The starting design was an antibody Fv set against a largely helical face of its target, valyl-tRNA synthetase from Actinomycetes (possibly a single domain of it).

Starting design: VH: QVELVQSGAEVKKPGESLKISCKGSGYLSDLTYIGWVRQAPGKGLEWMGEILIGFDVIEYSPSFQGQVTISADKSISTAYLQWSSLKASDTAMYYCARYNLFDNAFQYWGQGTLVTVSS VL: DIALTQPASVSGSPGQSITISCTGTSSDVLADLDVSWYQQHPGKAPKLMIYEDSKRPSGVSNRFSGSKSGNTASLTISGLQAEDEADYYCSSYDDDLDVFVFGGGTKLTVL

Target: MSFQAYLDTIEEKTGLTPRQLIEIAQSRGYDDASVKAGVILDWLKADYGLGRGHGMALVHVIKRGPQIDAKHVGTTGSHSDESDVLWLDGKATKPA

Backbone model:
Amino acid sequence: MSFQAYLDTIEEKTGLTPRQLIEIAQSRGYDDASVKAGVILDWLKADYGLGRGHGMALVHVIKRGPQIDAKHVGTTGSHSDESDVLWLDGKATKPA
Amino acid sequence: QVELVQSGAEVKKPGESLKISCKGSGYLSDLTYIGWVRQAPGKGLEWMGEILIGFDVIEYSPSFQGQVTISADKSISTAYLQWSSLKASDTAMYYCARYNLFDNAFQYWGQGTLVTVSS
Amino acid sequence: DIALTQPASVSGSPGQSITISCTGTSSDVLADLDVSWYQQHPGKAPKLMIYEDSKRPSGVSNRFSGSKSGNTASLTISGLQAEDEADYYCSSYDDDLDVFVFGGGTKLTVL
Repeated sequence: MSFQAYLDTIEEKTGLTPRQLIEIAQSRGYDDASVKAGVILDWLKADYGLGRGHGMALVHVIKRGPQIDAKHVGTTGSHSDESDVLWLDGKATKPA
Repeated sequence: QVELVQSGAEVKKPGESLKISCKGSGYLSDLTYIGWVRQAPGKGLEWMGEILIGFDVIEYSPSFQGQVTISADKSISTAYLQWSSLKASDTAMYYCARYNLFDNAFQYWGQGTLVTVSS
Repeated sequence: DIALTQPASVSGSPGQSITISCTGTSSDVLADLDVSWYQQHPGKAPKLMIYEDSKRPSGVSNRFSGSKSGNTASLTISGLQAEDEADYYCSSYDDDLDVFVFGGGTKLTVL
């Protein structure tokens, strides 16, 4: 259950890369600090069918960027990503 | 270390309002949820809903939507569960618990708040 | 909508192994979802025993193991001890429905 696995599932469900979805969010002004996460989540549910868990993974990247930080992962320490930086450009282009 | 400390037991009458609290200690990430779990006397655990404190994202179980209000004050790391008008059937133990988004499991639990609603 | 079915009770003798099942009400619903298990002693808050189907939090004895096959998750307790007598709940989070669900609970009696 890694952070990157959430993003990969978003691509599978939507047909868009995380970067494509982030660019659409930016065109709607959702990278503005004043925009509430709930607004973005409602948009992702309505337009792309994403639930709260997958939606929050994307909201996090929109608000914080692709860097994984221990203070963002939580207290269980169970993020299992091999990299501290998320890959946004699609599953087909991931580095080996 | 993570601790969740809940407000004390409550004895109330039907129709009264109530707000109980769950204060977290230790480091809370932006992806940390505080959930509320009800356990009626002699019954099992029921998830009522949860709040992502860092972003004020709230989700309710369909069974509890419109019956309670979940809120938080992140400046003091505290989540709340609130009733506007208690019923006798609200008599139960109420736990808060916390998890990280990617674990989808409640590792840390408060001690519980017993709410008794009787005439 | 997801519901989790557990047996109401199980029993075993000290030193034996016992298994508690947790089955989704729709076929294959649990295959794609993480299952966790909680132990609850009378009058106490639940304690997380297993997460992500089979992982143990720090401080949980390796006598407790979790597994999942298709739509059924299992909690196995080996070397059964008197203090294992408690209620056990499975749970899962359904991201598509944004709901967290507990099973009905299983009372373990150690005879």

All structures and binding outcomes here were computed, not measured. Binder residues carry H: or L: for the heavy or light chain, and unprefixed residues, such as histidine H60, are the target's. Numbering is sequential along each chain.

In CDR-H3, H:L101 lay against G53 and M56, and H:F102 against F3 and Y6. CDR-H2 covered A37, L41, M56 and K63, while CDR-H1 reached H60, R64, K71 and H72. Aspartates in CDR-L3 paired with K13 and K45, and both chains surrounded R52. Each step edited the best design so far, called the reference, and was compared with it.

## Step 1: H:N100

The first edit was N to E at position H:100, in CDR-H3. The asparagine had touched V73 and G74 and hydrogen-bonded to the V73 backbone. Predicted binding was stronger, and the variant became the reference. Glutamate kept the packing without the hydrogen bond, while H:D103 and H:Q107 lost contacts with T76. These changes did not explain the gain.

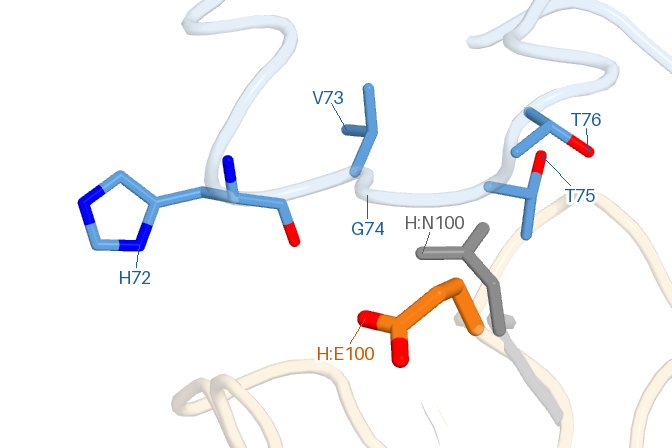
N to E at position H:100 near V73 and G74, with the old side chain gray, the new one orange and target residues blue. Throughout, dashed lines are the polar contacts of just the one model drawn; a bond that most other predictions lack is treated as absent in the text.

## Step 2: H:F55

In CDR-H2, F to Y at position H:55 added a hydroxyl to a ring resting on A37, M56 and K63. This variant outperformed the reference in silico and replaced it. Tyrosine retained those neighbors and both touched and hydrogen-bonded to H60, and H:E50 gained a salt bridge with R52. The hydroxyl probably supplied a polar partner for the histidine at no cost to the ring's fit.

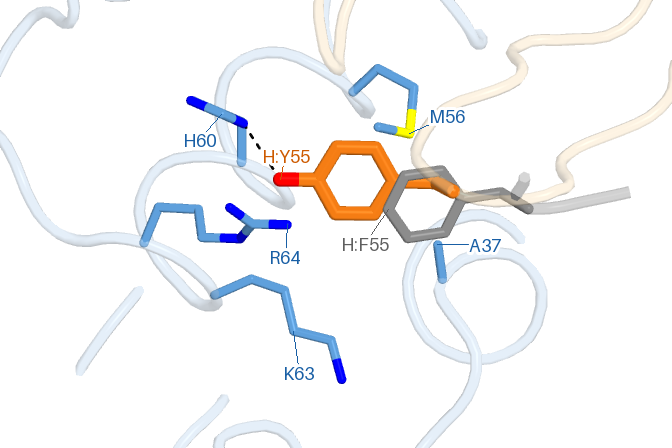
F to Y at position H:55, among A37, M56, H60 and K63.

## Step 3: H:D103

D to I at position H:103 replaced a CDR-H3 aspartate that, in the current reference, hydrogen-bonded to T76. Predicted binding was about the same, so the reference stood. Isoleucine leaned on S78, while H:L31 lost H72 and H:E100 lost G74. The new packing may simply have offset the losses.

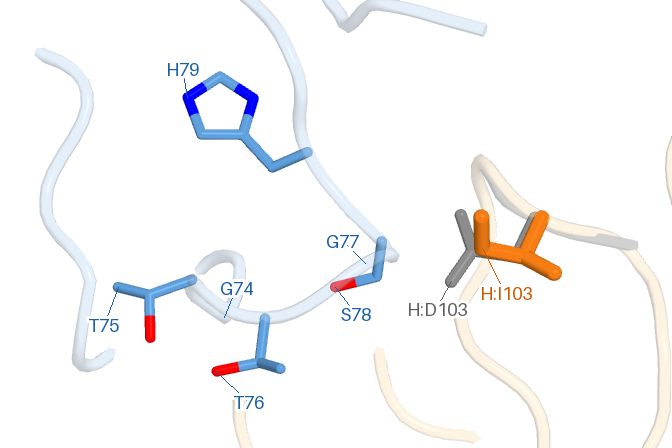
D to I at position H:103, beside T76 and S78.

## Step 4: H:Y108

At the end of CDR-H3, Y to F at position H:108 removed the hydroxyl from a ring touching T75. The modelled interaction hardly changed, and the edit was not kept. Phenylalanine had no lasting contact with the target, which suggested that the T75 contact was worth little.

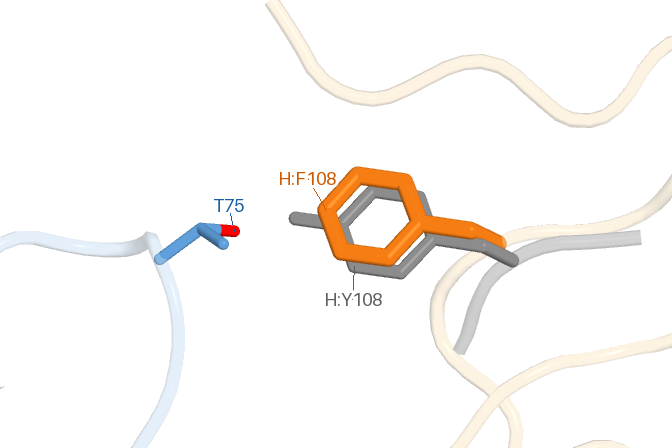
Y to F at position H:108, near T75.

## Step 5: H:Y55 and L:Y93

Y to W at position H:55 came with Y to R at position L:93, in CDR-L3. The first tyrosine had contacted A37, M56, H60 and K63, and the second had lain against R52 and hydrogen-bonded to it. The pair roughly matched the reference in silico and was set aside.

Tryptophan gave up H60 but reached V59 and R64, and arginine only grazed G53. L:D95 gained a hydrogen bond to Y6 and L:D98 one to the G53 backbone, while H:E50 and H:E59 lost contacts with R52. Gains and losses may have cancelled.

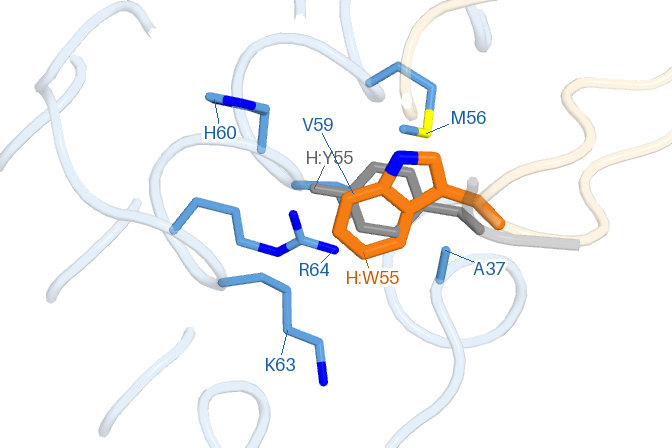
Y to W at position H:55, among A37, M56, V59, H60 and R64.

## Step 6: L:D95

D to W at position L:95 put a large aromatic where a CDR-L3 aspartate had formed a salt bridge with K13. The variant was an equally good predicted binder, and the aspartate stayed. Tryptophan settled against M1 and H54, and H:E100 lost G74. Added surface contact plausibly made up for the missing charge pair.

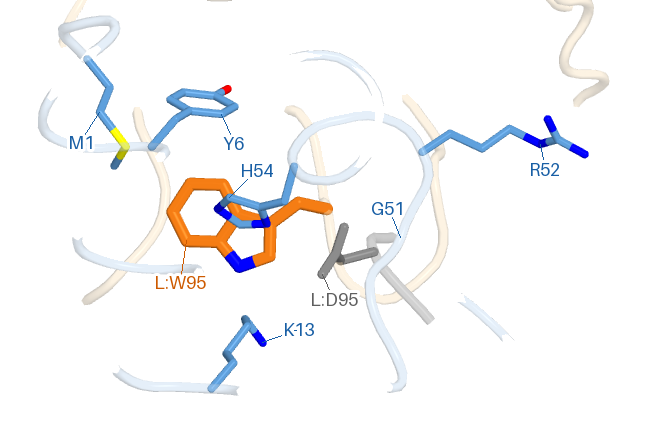
D to W at position L:95, with M1, K13 and H54.

## Step 7: H:E100

E to Y at position H:100 exchanged the glutamate that sat against G74. Predicted binding remained level, leaving the reference in place. Tyrosine contacted H72 and V73, while H:L31 and H:Y55 lost their packing with H72 and H60, respectively. A negative charge was apparently not essential here.

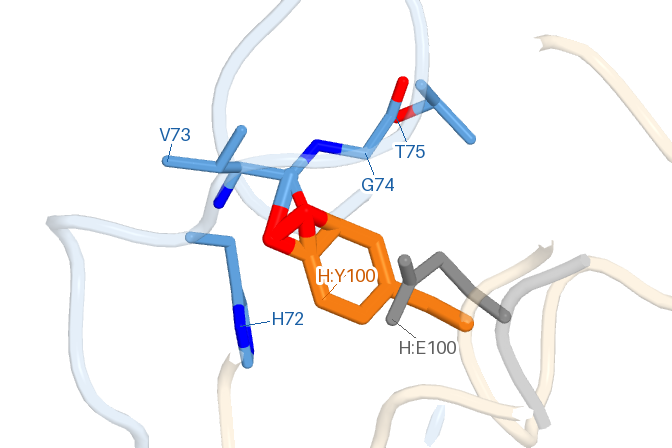
E to Y at position H:100, alongside H72, V73 and G74.

## Step 8: H:D30 and H:L31

CDR-H1 received D to Q at position H:30 and L to Q at position H:31. The aspartate had made a salt bridge with R64, and the leucine had nestled against H60 and H72. The variant was predicted to bind more weakly and was dropped.

H:Q30 hydrogen-bonded to R64, H:Q31 to H60, and L:D34 to the M1 backbone. However, H:Y55 lost its bond to H60, H:Y27 left K71, and H:E50 lost its salt bridge. Neutral hydrogen bonds seemed a poor trade for a charge pair and hydrophobic packing, although neither edit could be blamed alone.

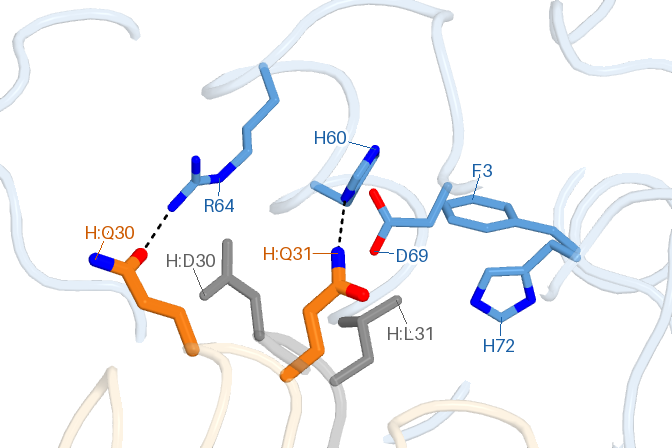
D to Q at position H:30 and L to Q at position H:31, near H60, R64 and H72.

## Step 9: H:Y27 and H:Y55

Y to K at position H:27, in CDR-H1, accompanied Y to I at position H:55. H:Y27 had touched K71, while H:Y55 had spanned A37, M56 and K63 and bonded to H60. The modelled interaction got far weaker, and neither edit was kept.

Lysine found no stable partner, and isoleucine reached only M56. H:L31 also lost H60, and L:D96 lost its backbone hydrogen bond to K45. A short, branched side chain probably could not cover the ring's site, though the lysine may have contributed too.

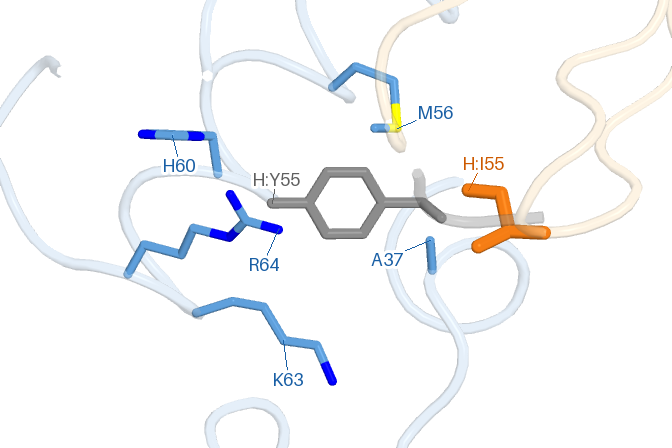
Y to I at position H:55, with A37, M56, H60 and K63.

## Step 10: L:Y93

Y to E at position L:93 replaced the tyrosine that touched and hydrogen-bonded to R52. Predicted binding was essentially unchanged, and the reference held. Despite its complementary charge, glutamate did not engage R52, and elsewhere H:E100 picked up T75. The tyrosine seemed dispensable, perhaps because other residues also held R52.

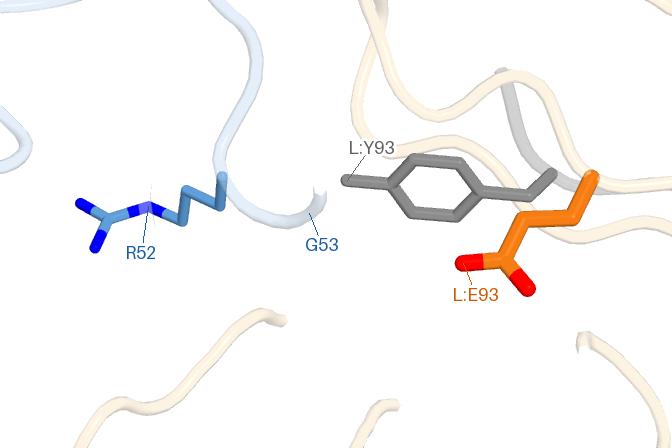
Y to E at position L:93, near R52 and G53.

## Step 11: H:Y27

Y to R at position H:27 removed the ring lying on K71. The variant performed on a par with the reference in silico and was not adopted. Arginine made no persistent contact, H:E50 lost its salt bridge, and H:E100 left G74. Tolerance of a basic residue here suggested that the drop in step 9 came mainly from position H:55.

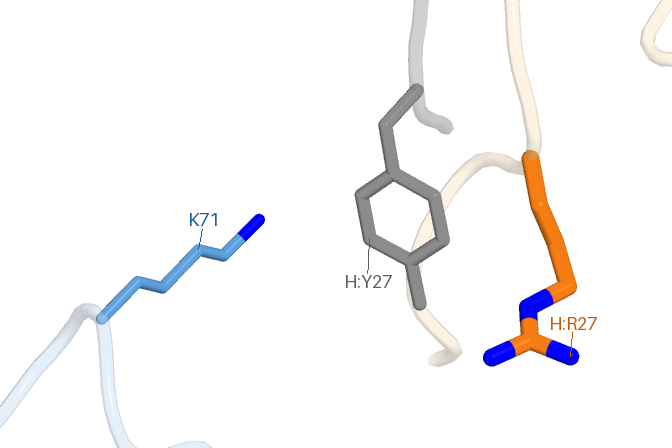
Y to R at position H:27, beside K71.

## Step 12: H:N104

In CDR-H3, N to P at position H:104 replaced an asparagine hydrogen-bonded to Y6. The variant was predicted to bind more tightly and became the reference. Proline merely brushed Y6, but H:L101 now reached A57. Because proline restricts the backbone, it may have steadied the loop in a shape that seated its neighbors better.

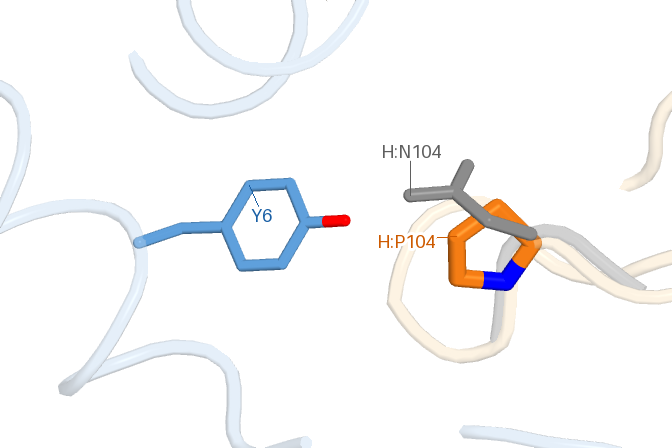
N to P at position H:104, next to Y6.

## Step 13: H:Y27 and H:D103

Y to F at position H:27 was combined with D to I at position H:103. In the new reference, the tyrosine had lain on A70 and K71 and hydrogen-bonded to their backbones, and the aspartate had bonded to the M1 backbone. The modelled interaction got stronger, and both edits were carried forward.

Phenylalanine covered A70, K71 and G74, isoleucine met S78, and H:L101 gained packing against Y6. Nonpolar contact appeared to outweigh the lost hydrogen bonds. The isoleucine had been neutral in step 3, but that loop lacked the proline, so the credit could not be divided.

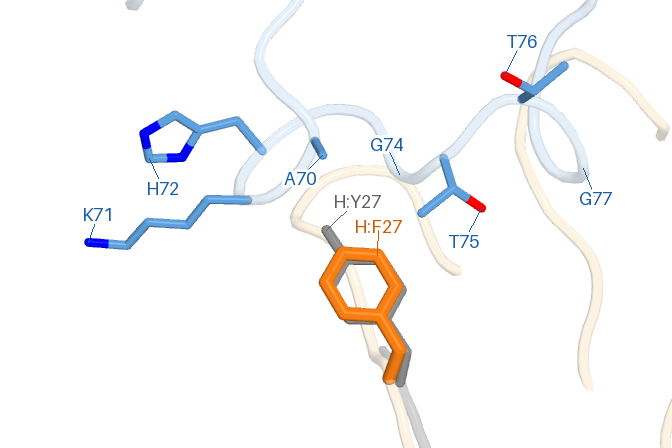
Y to F at position H:27, with A70, K71 and G74.

## Step 14: H:F102

F to M at position H:102 changed a CDR-H3 residue whose ring sat among F3, Y6, A57 and H79 and whose backbone bonded to that of M1. The result was a far poorer predicted binder and was discarded. Methionine kept the backbone bond but packed only against F3, and H:D30 lost packing and a hydrogen bond with H72. A flexible chain probably could not fill this aromatic pocket as a flat ring did.

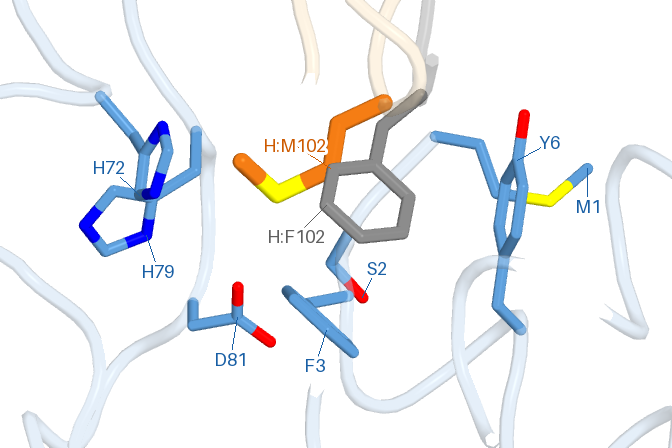
F to M at position H:102, among M1, F3, Y6 and H79.

## Step 15: H:F102 and L:D95

F to Y at position H:102, in the same pocket, was paired with D to Y at position L:95. The aspartate had touched G51 and H54, hydrogen-bonding to the G53 and H54 backbones and the H54 side chain. This variant underperformed in silico, so the reference remained.

H:Y102 retained only F3. L:Y95 bonded to Y6 and lay against Y6, G53 and H54, without the aspartate's hydrogen bonds. The pocket may have lacked room for a hydroxyl, but either edit could have caused the loss.

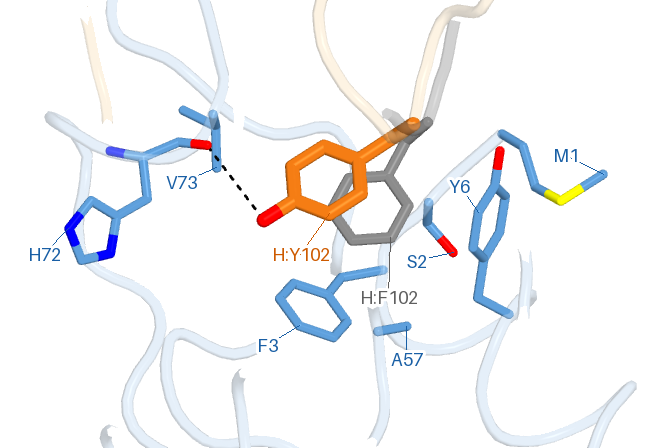
F to Y at position H:102, near F3, Y6 and A57.

## Step 16: H:F102 and L:E52

F to I at position H:102 took the ring away from F3, Y6, A57 and H79, while E to T at position L:52 shortened a CDR-L2 residue bonded to the M1 backbone. Predicted binding was much weaker, and both edits were dropped. Isoleucine contacted F3 alone, and threonine scarcely reached M1. As with methionine, a poorly filled pocket was a likely cause, though threonine's share was unknown.

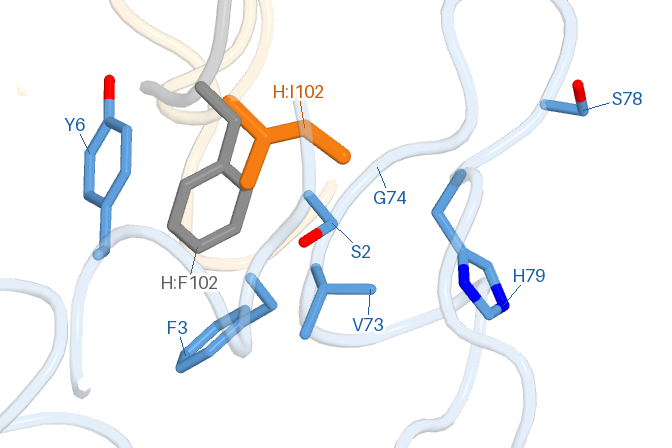
F to I at position H:102, with F3, Y6 and H79.

## Step 17: H:Y55

Y to W at position H:55 was now made alone, replacing the tyrosine that rested on A37, M56 and K63 and bonded to H60. The modelled interaction got weaker, and tyrosine stayed. Tryptophan kept the packing and added R64 but lost the H60 bond, and H:L101 lost A57. Together with step 2, this suggested that the hydrogen bond mattered more than ring size. In step 5, the second edit or the different reference may have hidden the cost.

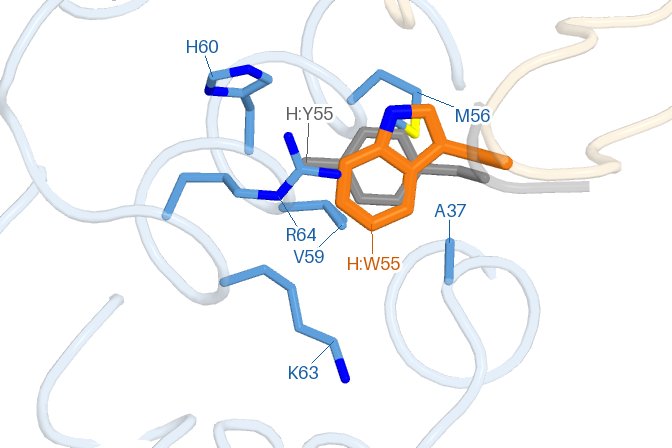
Y to W at position H:55, beside M56, H60, K63 and R64.

## Step 18: H:L52 and H:E100

L to F at position H:52, in CDR-H2, came with E to S at position H:100. Leucine had touched M56, and glutamate had by now shifted to S78. The variant was predicted to bind far more weakly and was not kept.

Phenylalanine still met only M56, and serine just skimmed T76. H:V2 gained T75, and H:D30 lost a hydrogen bond to H72. Crowding near M56 and lost reach at H:100 were both plausible, but the contacts did not explain so large a drop.

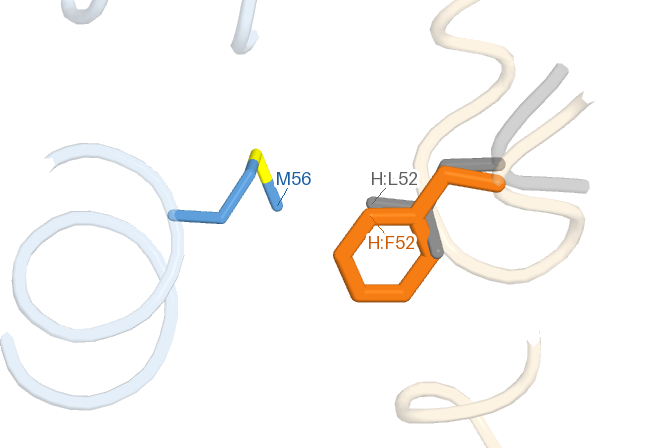
L to F at position H:52, next to M56.

## The final design

The best design was the reference from step 13: VH: QVELVQSGAEVKKPGESLKISCKGSGFLSDLTYIGWVRQAPGKGLEWMGEILIGYDVIEYSPSFQGQVTISADKSISTAYLQWSSLKASDTAMYYCARYELFIPAFQYWGQGTLVTVSS VL: DIALTQPASVSGSPGQSITISCTGTSSDVLADLDVSWYQQHPGKAPKLMIYEDSKRPSGVSNRFSGSKSGNTASLTISGLQAEDEADYYCSSYDDDLDVFVFGGGTKLTVL

It was a far better predicted binder than the start, and its interface was modelled with confidence. The retained edits gave it H:F27, H:Y55, H:E100, H:I103 and H:P104.

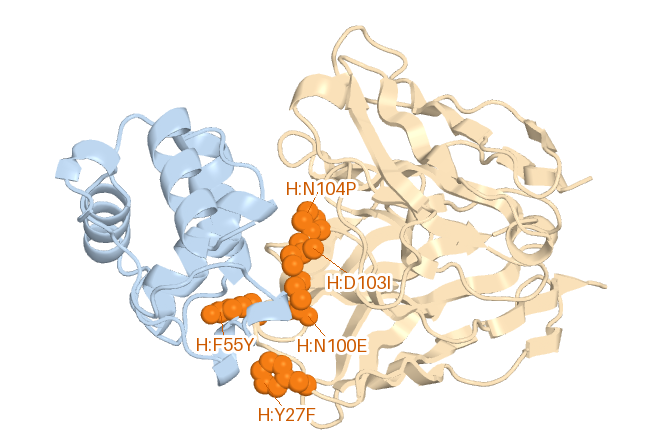
The final complex, with the target pale blue, the binder pale orange and side chains that differ from the start as orange spheres.

## What the predictions favored

The predictions favored two aromatic anchors: phenylalanine at H:102, among F3, Y6, A57 and H79, and tyrosine at H:55, covering A37, M56 and K63 while bonding to H60. Leucines at H:31, H:52 and H:101 gathered around M56. Proline was preferred to asparagine at H:104, and glutamate to asparagine at H:100, where tyrosine did about as well as glutamate. Nonpolar residues at H:27 and H:103 helped as a pair. In the best model, acidic H:D30, H:E59, L:D96 and L:D98 met basic R64, R52, K13 and K45, respectively, whereas H:108, L:93 and L:95 had each tolerated a substitution.

The changes to avoid, by these predictions, were replacing the phenylalanine at H:102, even with another hydrophobic residue, and giving up the ring or the H60 bond at H:55. Paired glutamines at H:30 and H:31 were also disfavored, as was phenylalanine at H:52 combined with serine at H:100.